# Fitting an antibody to a Thermococcus Mrr domain protein

How can a binder grip a surface where flexible, charged lysines lie beside polar asparagines and aromatic rings? Polar groups that give up water need new partners, while rings need a close fit. This is the problem posed by a site made mostly of loops on the target, a restriction endonuclease type IV Mrr domain-containing protein from Thermococcus.

Target sequence: MEGFKIKIKALTNEIIEISEMMGFKAVKELFTRDGARIDLAILKENEKILAIEFENSYKWIKQRVLYNAIKAHRDGFNRLWIVYPFNNKPLKNSWVGSFIEELGVEIEVVHPKEIGKKLKEFLKSL

Starting antibody Fv: VH: QVQLVQSGAEVKKPGASVKVSCKAFGYTFIKYYLHWVRQAPGQGLEWVGWIDPEDGETRYAQKFQGRVTMTRDTSISTAYMELSRLRSDDTAVYYCARALEGDSPVLGSWGQGTMVTVSS VL: DIQMTQSPSSVSASVGDRVTIACQASQYIYEGLNWYQQRPGKAPQLLIYAADSLASGVPSRFSGSGSGTDFTLTINSLQPEDFATYYCQQGSYYPLTFGGGTKLEIK

A model of the two together, with the target as the first chain:
Amino acid sequence: MEGFKIKIKALTNEIIEISEMMGFKAVKELFTRDGARIDLAILKENEKILAIEFENSYKWIKQRVLYNAIKAHRDGFNRLWIVYPFNNKPLKNSWVGSFIEELGVEIEVVHPKEIGKKLKEFLKSL
Amino acid sequence: QVQLVQSGAEVKKPGASVKVSCKAFGYTFIKYYLHWVRQAPGQGLEWVGWIDPEDGETRYAQKFQGRVTMTRDTSISTAYMELSRLRSDDTAVYYCARALEGDSPVLGSWGQGTMVTVSS
Amino acid sequence: DIQMTQSPSSVSASVGDRVTIACQASQYIYEGLNWYQQRPGKAPQLLIYAADSLASGVPSRFSGSGSGTDFTLTINSLQPEDFATYYCQQGSYYPLTFGGGTKLEIK
């Protein structure tokens, strides 16, 4: 259903439920050492598995993605998902994507409707 | 200084095809999607689709699927839109427009438009 | 497809007036709403993107607001060069779709 408002709380609860059911810990609003906040983090014991950030605007999306990647990198995450409800591809034809790869952060843009299935597949592969 | 210069007006008969060109100046051609939008006389704007000049990937509005082909020649920084099996209701000004940023759905810079008239 | 409904279809106003144009999406589009100005005989030009962001070179008398399904373009202190047709466009989902336009006539 295109054009349906994302209920971030409901989506967050779905992500937490999937993660915990599969033996991972999900942490909302993980505080970074420099005072920034990661929307949602998936952990296993002492390992930082996945950072997740919600972005509901294409305004400044390249700058926001870069900031999110820096937050994830500085806090020890090497994987970041940007939950993005629009049809355009914010990393295509953008120097930001290449730079983030050079930082060592694997970044993906994930649609809210696909995140449950994609998260199950990803966590199963670990 | 971004400039998009389109080919001249065309008059076609129903059933024919038309190919409109859009030559880009003042920016790196492959780094921005080019969109095509048309406007029938006295009417509003209708999105036709886009092309990514870097790899040639395209997306078309469903009503044009099967009749429109978008291509580009990166050596001359030129995009093309070809519309086949023309009907009288395809009479419109066809615009190319550059995405504001990369793949953005925001139409930042526009060509001057190409009038395509379809009549018997 | 997301239908975009503009109102009014036309408006007549005097130089110096404040004019407000509304745009409504048939489905939720977040802040994915753009505004274009088209002067007679010319191509459209970008005014506002992402609901409220002014495009480069656009005078500050233009502003946009809204989110979700209801959006507004406001022109403060109308100038003679603002005579044009204004279109909203949703950019959230393909196909990209436009409103029917609002023709602004200046007395």
């Amino acid at each position: 259903m295109e054009g349906f408002k994302i209920k971030i709380k409901a989506l967050t609860n779905e992500i937490i439920e999937i993660s915990e059911m599969m033996g991972f810990k999900a942490v909302k609003e993980l505080f970074t050492r420099d005072g920034a906040r990661i929307d949602l983090a998936i952990l296993k014991e002492n390992e930082k598995i996945l950072a997740i950030e919600f972005e509901n605007s294409y305004k400044w999306i390249k700058q926001r993605v870069l900031y999110n990647a820096i937050k994830a990198h500085r806090d020890g995450f090497n994987r970041l998902w940007i939950v993005y409800p629009f049809n355009n591809k914010p990393l295509k034809n953008s120097w930001v994507g290449s730079f983030i790869e050079e930082l060592g952060v694997e970044i993906e843009v994930v649609h809210p409707k696909e995140i449950g299935k994609k998260l199950k597949e990803f966590l199963k592969s670990l | 200084q971004v400039q998009l210069v389109q080919s001249g007006a065309e008059v076609k008969k129903p059933g024919a095809s038309v190919k409109v060109s859009c030559k880009a100046f003042g920016y790196t051609f492959i780094k921005y999607y080019l969109h095509w939008v048309r406007q029938a006389p006295g009417q509003g704007l209708e999105w036709v689709g886009w092309i990514d000049p870097e790899d040639g990937e395209t997306r078309y509005a469903q009503k044009f699927q099967g009749r429109v082909t978008m291509t580009r020649d990166t050596s001359i920084s030129t995009a093309y839109m070809e519309l086949s099996r023309l009907r009288s209701d395809d009479t419109a000004v066809y615009y190319c427009a550059r995405a504001l940023e990369g793949d953005s759905p925001v139409l930042g810079s526009w060509g001057q438009g190409t009038m395509v008239t379809v009549s018997s | 497809d997301i239908q975009m409904t503009q109102s009014p279809s036309s408006v007549s106003a005097s130089v110096g007036d404040r004019v407000t144009i509304a745009c409504q999406a048939s489905q939720y589009i977040y802040e994915g709403l753009n505004w274009y100005q088209q002067r007679p005989g010319k191509a459209p030009q970008l005014l506002i993107y992402a609901a409220d962001s002014l495009a480069s070179g656009v005078p500050s008398r233009f502003s946009g607001s809204g989110s979700g399904t209801d959006f507004t373009l406001t022109i403060n202190s109308l100038q003679p060069e603002d005579f044009a047709t204004y279109y909203c466009q949703q950019g959230s989902y393909y196909p990209l779709t436009f409103g029917g336009g609002t023709k602004l006539e200046i007395k």

Antibody residues are marked VH or VL and numbered sequentially along each chain. All structures and binding effects here are predicted by computation, and none is measured in a laboratory.

## CDR-H3 and CDR-L2

Trial 1. What does VH D103I, in CDR-H3, do to the starting design?

Prediction: Binding is greatly reduced. VH Asp103 hydrogen-bonds to target Asn88 and the backbone of Lys89, and also rests against that lysine. Isoleucine's side chain can make neither bond, which probably explains why the variant has no reliable binding arrangement. The starting design remains the parent sequence, the best so far, on which the next trial builds.

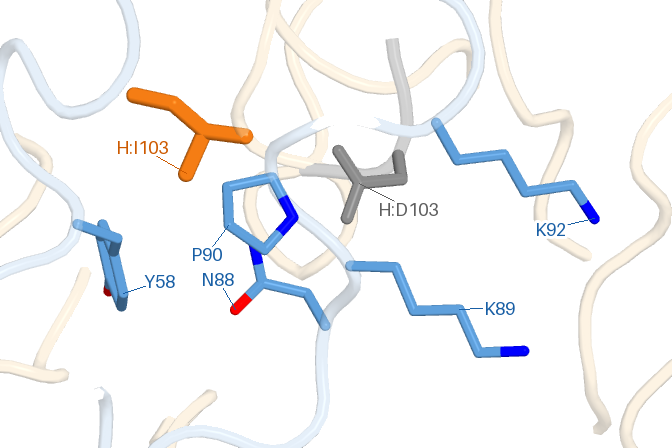
VH D103I is overlaid on the parent's pose near target Asn88 and Lys89, with the old side chain gray, the new one orange and target residues blue. These views use one predicted model apiece and draw its polar contacts as dashes; some don't hold up in repeat predictions, and the text doesn't count them.

Trial 2. How does VH E101Q in CDR-H3 fare together with VL S53W in CDR-L2?

Prediction: The pair comes out far behind and is dropped. VH Glu101 only grazes target Lys62, whereas VL Ser53 lies against target Lys59 and hydrogen-bonds to it. One substitution removes a charge and the other replaces a small hydroxyl group with a bulky ring. The resulting complex is uncertain, and either could be responsible.

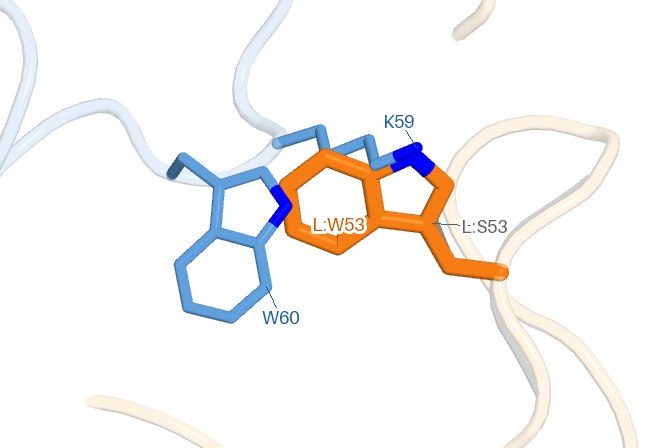
VL S53W is overlaid on the parent's pose beside target Lys59 and Trp60.

## CDR-L1, CDR-H2 and CDR-L3

Trial 3. What follows from VL Y28S in CDR-L1?

Prediction: Binding is sharply reduced, so tyrosine stays. VL Tyr28 lies against target Phe4 and Lys5 and forms a backbone-to-backbone hydrogen bond with Gly3. Serine could in principle keep that bond, so the missing ring is the likelier cause, although the variant cannot be placed reliably enough to tell.

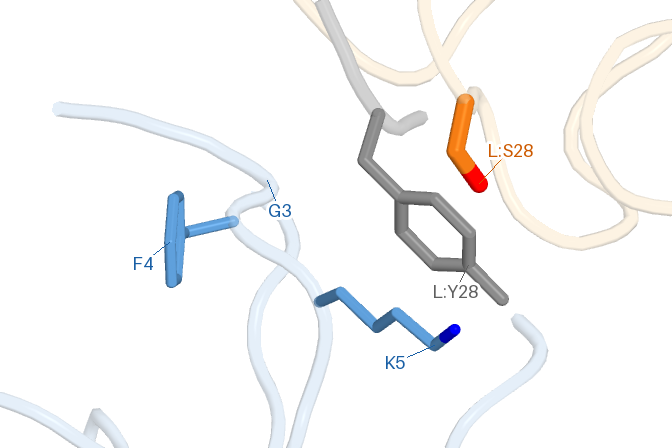
VL Y28S is shown with target Gly3, Phe4 and Lys5.

Trial 4. How does VH D55W, in CDR-H2, compare with the parent sequence?

Prediction: It comes out behind and is set aside. VH Asp55 forms a salt bridge with target Lys92, while tryptophan merely brushes Asn93. The hydrogen bond from VH Asp103 to target Asn88 also disappears. The large neutral ring seems to offer little in exchange for a charge pair.

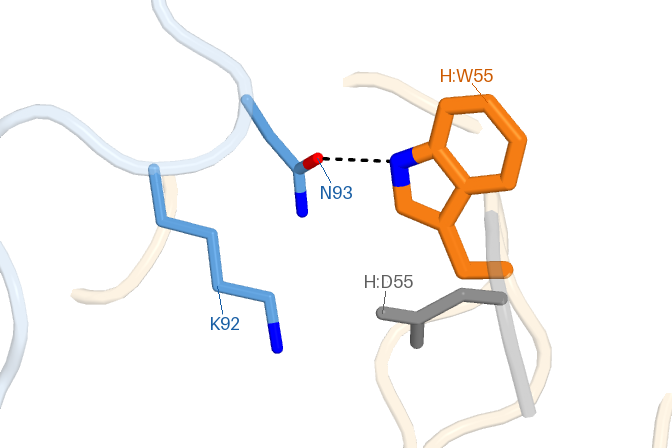
VH D55W is shown with target Lys92 and Asn93.

Trial 5. What happens when VL Y28D places an acid in CDR-L1?

Prediction: Binding is reduced, and the parent sequence stands. VL Asp28 meets target Lys7 in a salt bridge but gives up the contacts with Gly3, Phe4 and Lys5. Nearby, VL Gln27 leaves target Gly3, and VL Tyr30 loses its hold on target Ile6 and Asn56. The new bridge may explain why aspartate costs less than serine.

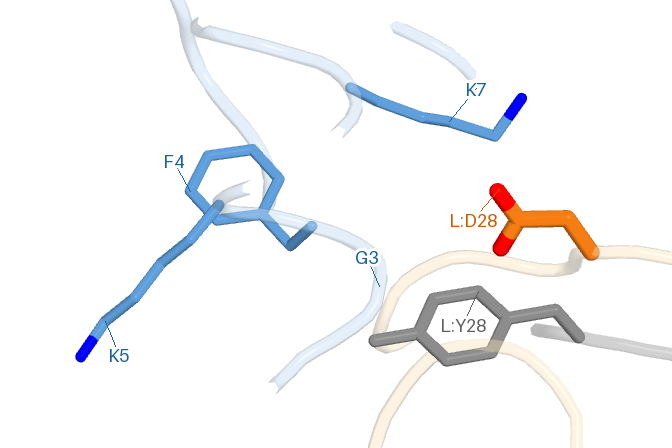
VL Y28D is shown with target Gly3, Phe4, Lys5 and Lys7.

Trial 6. What is the effect of combining VL Y28E with VL S92Y in CDR-L3?

Prediction: Binding is greatly reduced, and neither substitution is kept. VL Ser92 sits against target Phe86, with its backbone bonded to that of Asn87. Tyrosine might crowd this spot, while glutamate removes the ring at VL position 28. No dependable structure emerges, and the two effects cannot be separated.

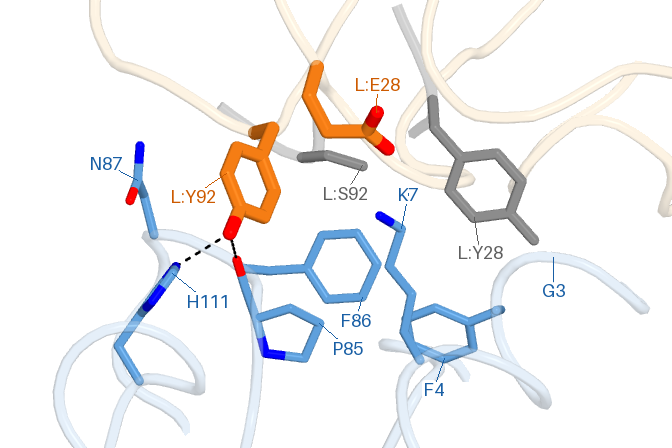
VL S92Y and Y28E are shown with target Gly3, Phe4, Lys7, Phe86 and Asn87.

## CDR-L3 beside target Asn87

Trial 7. Does VL Y93D, in CDR-L3, alter binding?

Prediction: Binding is essentially unchanged, and the substitution is not adopted. VL Tyr93 touches target Glu2, Gly3 and Asn87. Aspartate trades that packing for a hydrogen bond to Asn87, while the backbone of VL Tyr94 loses its own bond to that residue. Gains and losses appear to cancel.

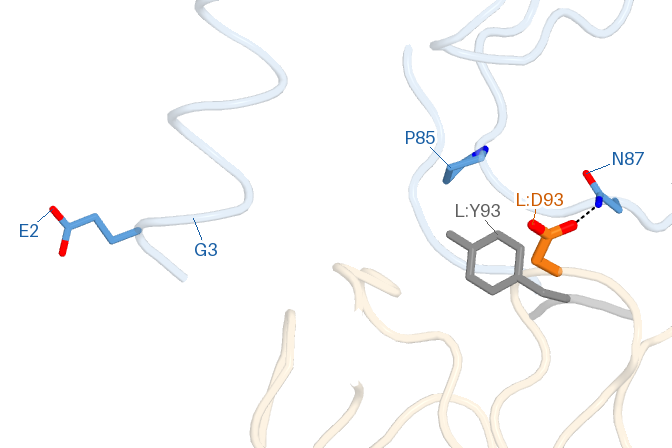
VL Y93D is shown with target Glu2, Gly3 and Asn87.

Trial 8. What about the longer acid, VL Y93E?

Prediction: It comes out ahead and becomes the parent sequence. VL Glu93 gives up tyrosine's packing and only skims target Asn87 and Lys113. Unlike aspartate, it preserves the VL Tyr94 bond to Asn87, and the backbone of VL Leu33 gains a hydrogen bond to target Tyr58. The benefit may be indirect, since glutamate's own contacts do not explain it.

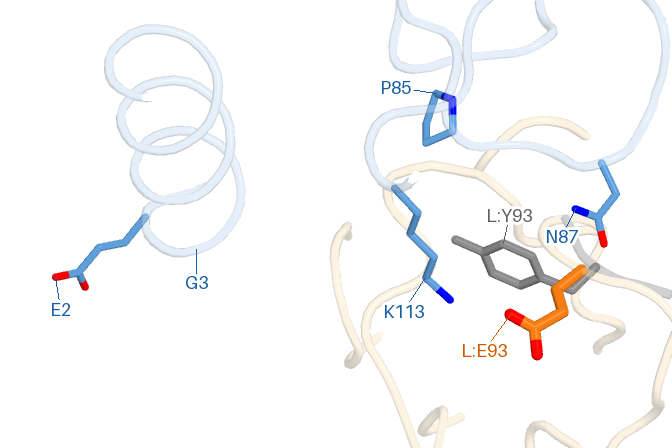
VL Y93E is shown with target Glu2, Gly3, Asn87 and Lys113.

## VL beside target Tyr58 and Lys59

Trial 9. How does VL S53W behave on its own?

Prediction: Binding is reduced, so serine stays. Tryptophan still lies against target Lys59 but loses serine's hydrogen bond to it, and VH Asp103 loses its bond to target Asn88. The ring's bulk may shift the wider interface. The setback is milder than in trial 2, though the parent sequences differ.

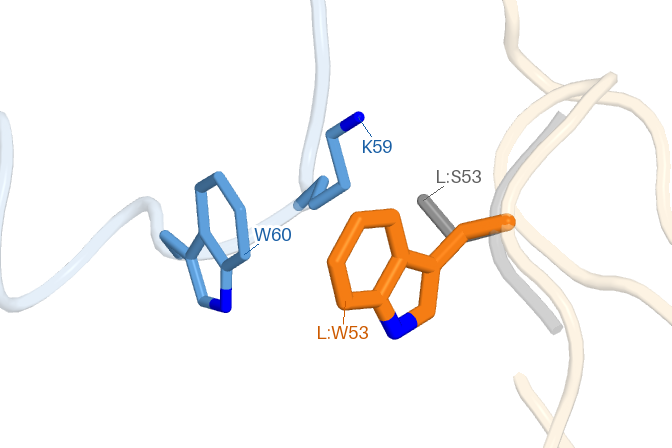
VL S53W is shown with target Lys59 and Trp60.

Trial 10. What does VL N34L do in CDR-L1?

Prediction: The variant falls far behind and is discarded. VL Asn34 hydrogen-bonds to target Tyr58, and with leucine no convincing complex is found. Because the two side chains are similar in size, the loss of the polar amide is the likely cause.

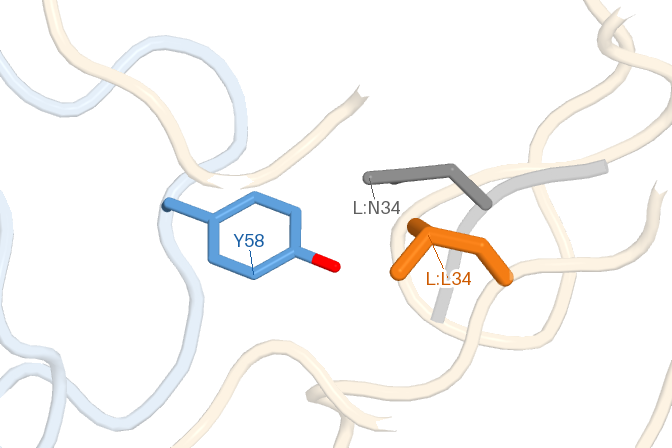
VL N34L is shown with target Tyr58.

## Across the VH and VL loops

Trial 11. How do VH I30T in CDR-H1 and VL S92L in CDR-L3 fare together?

Prediction: Binding is improved, and both enter the parent sequence. VL Leu92 keeps serine's contact with target Phe86 and its backbone bond to Asn87, and now also reaches Pro85, although VL Tyr30 leaves Phe86. VH position 30 only grazes target Asn93 before and after. Leucine's fit against two nonpolar rings is a plausible explanation, but neither substitution is tested alone.

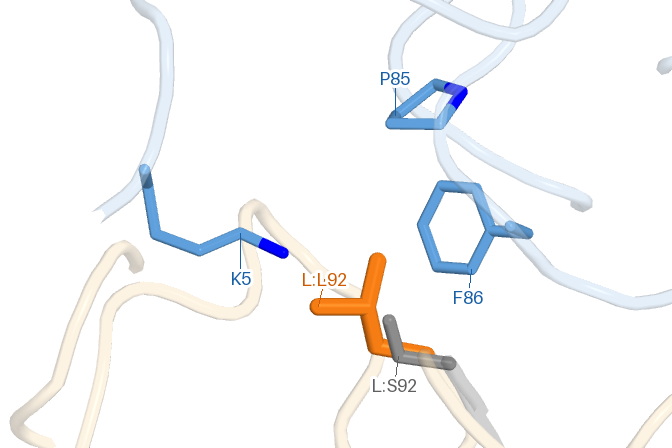
VL S92L is shown with target Lys5, Pro85 and Phe86.

Trial 12. What results from VH E57K in CDR-H2 plus VL Y30F in CDR-L1?

Prediction: Binding is about unchanged, and the pair is not retained. The charge reversal removes salt bridges to target Lys89 and Lys92, leaving VH Lys57 without a steady partner. VL Phe30 still touches target Asn56 and Pro85 but lacks the hydroxyl that bonds to the Ile6 backbone. VH Asp52, Asp55 and Asp103 also lose links to target Asn93, Lys92 and Lys62, respectively.

In return, VL Glu31 gains a backbone bond to target Asn56 and contact with Ser57, and the VL Leu92 backbone gains a bond to target Asn87. These may compensate, but the contacts do not readily explain so even a result.

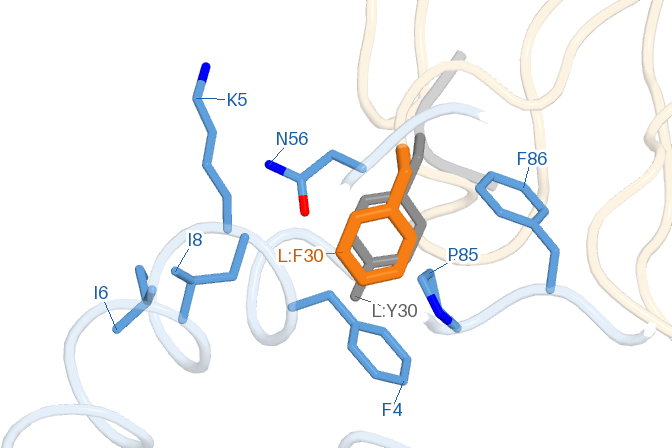
VL Y30F is shown with target Ile6, Asn56 and Pro85.

Trial 13. What does shortening the acid through VL E93D do?

Prediction: The variant comes out about level, so glutamate stays. In this parent sequence, VL Glu93 rests against target Asn87. Aspartate hydrogen-bonds to that residue while VL Tyr94 loses its backbone bond, the same apparent trade as in trial 7. VL Tyr28 also gains contact with target Gly3. Any advantage of glutamate over aspartate thus seems to depend on the surrounding sequence.

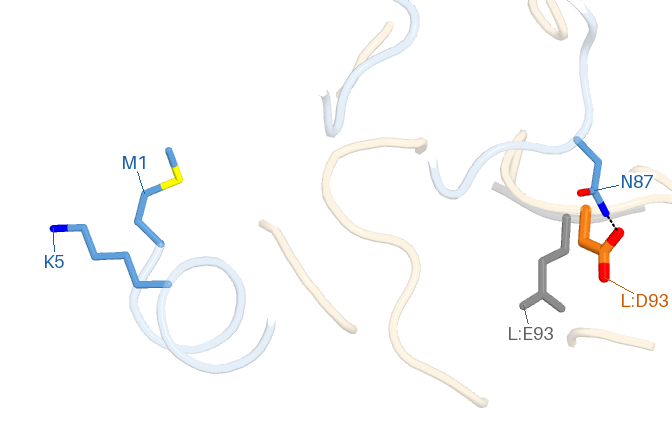
VL E93D is shown with target Met1, Lys5 and Asn87.

Trial 14. How does VH D103L combined with VL L92D compare?

Prediction: It comes out far behind, and both are rejected. VH Asp103 now has a salt bridge to target Lys62 as well as its bonds to Asn88 and Lys89, and leucine can supply none of these. VL Asp92 would put a charge against nonpolar target Pro85 and Phe86. The variant has no trustworthy placement, and either mismatch could contribute.

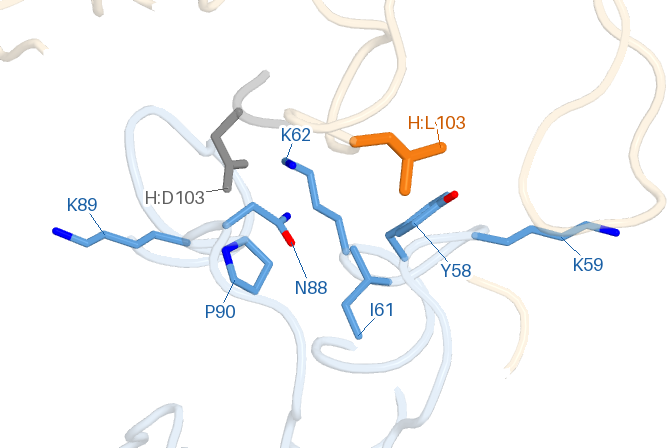
VH D103L is overlaid on the parent's pose near target Lys62, Asn88 and Lys89.

## VL along target Asn56 to Trp60

Trial 15. What is the effect of VL E31D in CDR-L1?

Prediction: Binding is improved, and the substitution is carried forward. VL Glu31 only brushes target Asn56, Ser57 and Tyr58, whereas aspartate settles against Ser57 and hydrogen-bonds to it. The shorter side chain probably positions the same charge better. This appears to outweigh losing the VL Leu33 bond to target Tyr58 and the packing of VL Ser53 against target Lys59.

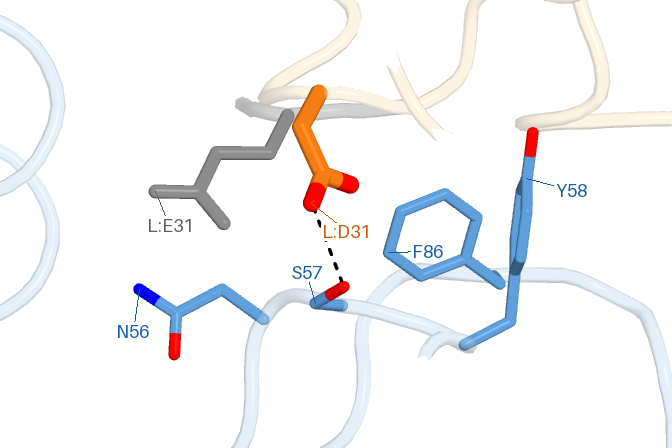
VL E31D is shown with target Asn56, Ser57 and Tyr58.

Trial 16. How does VL S53L fare in CDR-L2?

Prediction: Binding is effectively unchanged, and serine is retained. Leucine exchanges the hydrogen bond to target Lys59 for nonpolar contact with Lys59 and Trp60. That bond therefore seems replaceable, which suggests that tryptophan's difficulty here lies in its size or shape.

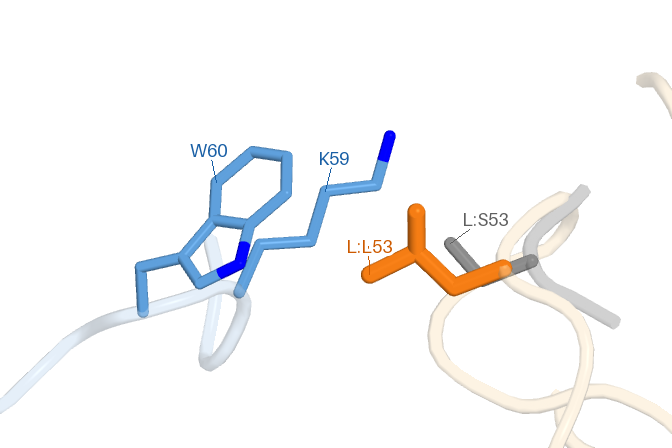
VL S53L is shown with target Lys59 and Trp60.

## The whole interface

The best design carries VH I30T with VL E31D, S92L and Y93E, and comes out far ahead of the start in the prediction.

Its sequence: VH: QVQLVQSGAEVKKPGASVKVSCKAFGYTFTKYYLHWVRQAPGQGLEWVGWIDPEDGETRYAQKFQGRVTMTRDTSISTAYMELSRLRSDDTAVYYCARALEGDSPVLGSWGQGTMVTVSS VL: DIQMTQSPSSVSASVGDRVTIACQASQYIYDGLNWYQQRPGKAPQLLIYAADSLASGVPSRFSGSGSGTDFTLTINSLQPEDFATYYCQQGLEYPLTFGGGTKLEIK

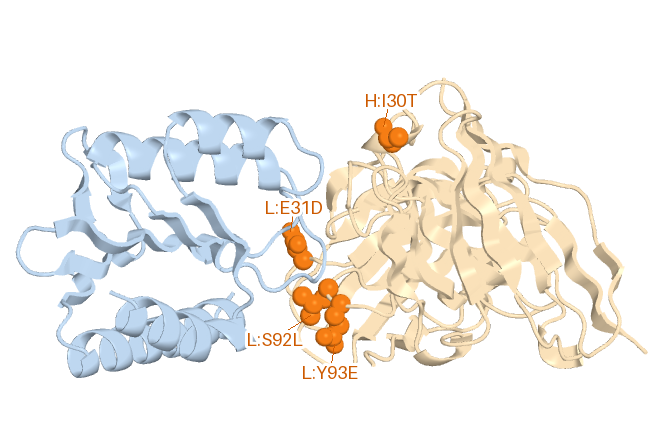
The final complex shows the target in pale blue and the antibody in pale orange, with side chains that differ from the start as orange spheres.

On VH, the predictions favor acids facing the target's lysines. Asp103 links target Lys62, Asn88 and Lys89, while Asp52, Asp55 and Glu57 surround target Lys92, although one paired trial tolerates losing Glu57. Target Tyr58 is best served by a polar partner, VL Asn34, alongside nonpolar contact from VH Pro105 and Val106.

Elsewhere on VL, they favor a short acid at position 31 for target Ser57 and, tested only with VH Thr30, leucine at 92 against target Pro85 and Phe86. Position 93 accepts glutamate or aspartate, and 53 accepts serine or leucine. Tyrosine is preferred at 28, even though it has no steady contact in the final model.

The predictions argue against hydrophobic replacements for VH Asp103 or VL Asn34, tryptophan at VH 55 or VL 53, and small or acidic residues in place of VL Tyr28.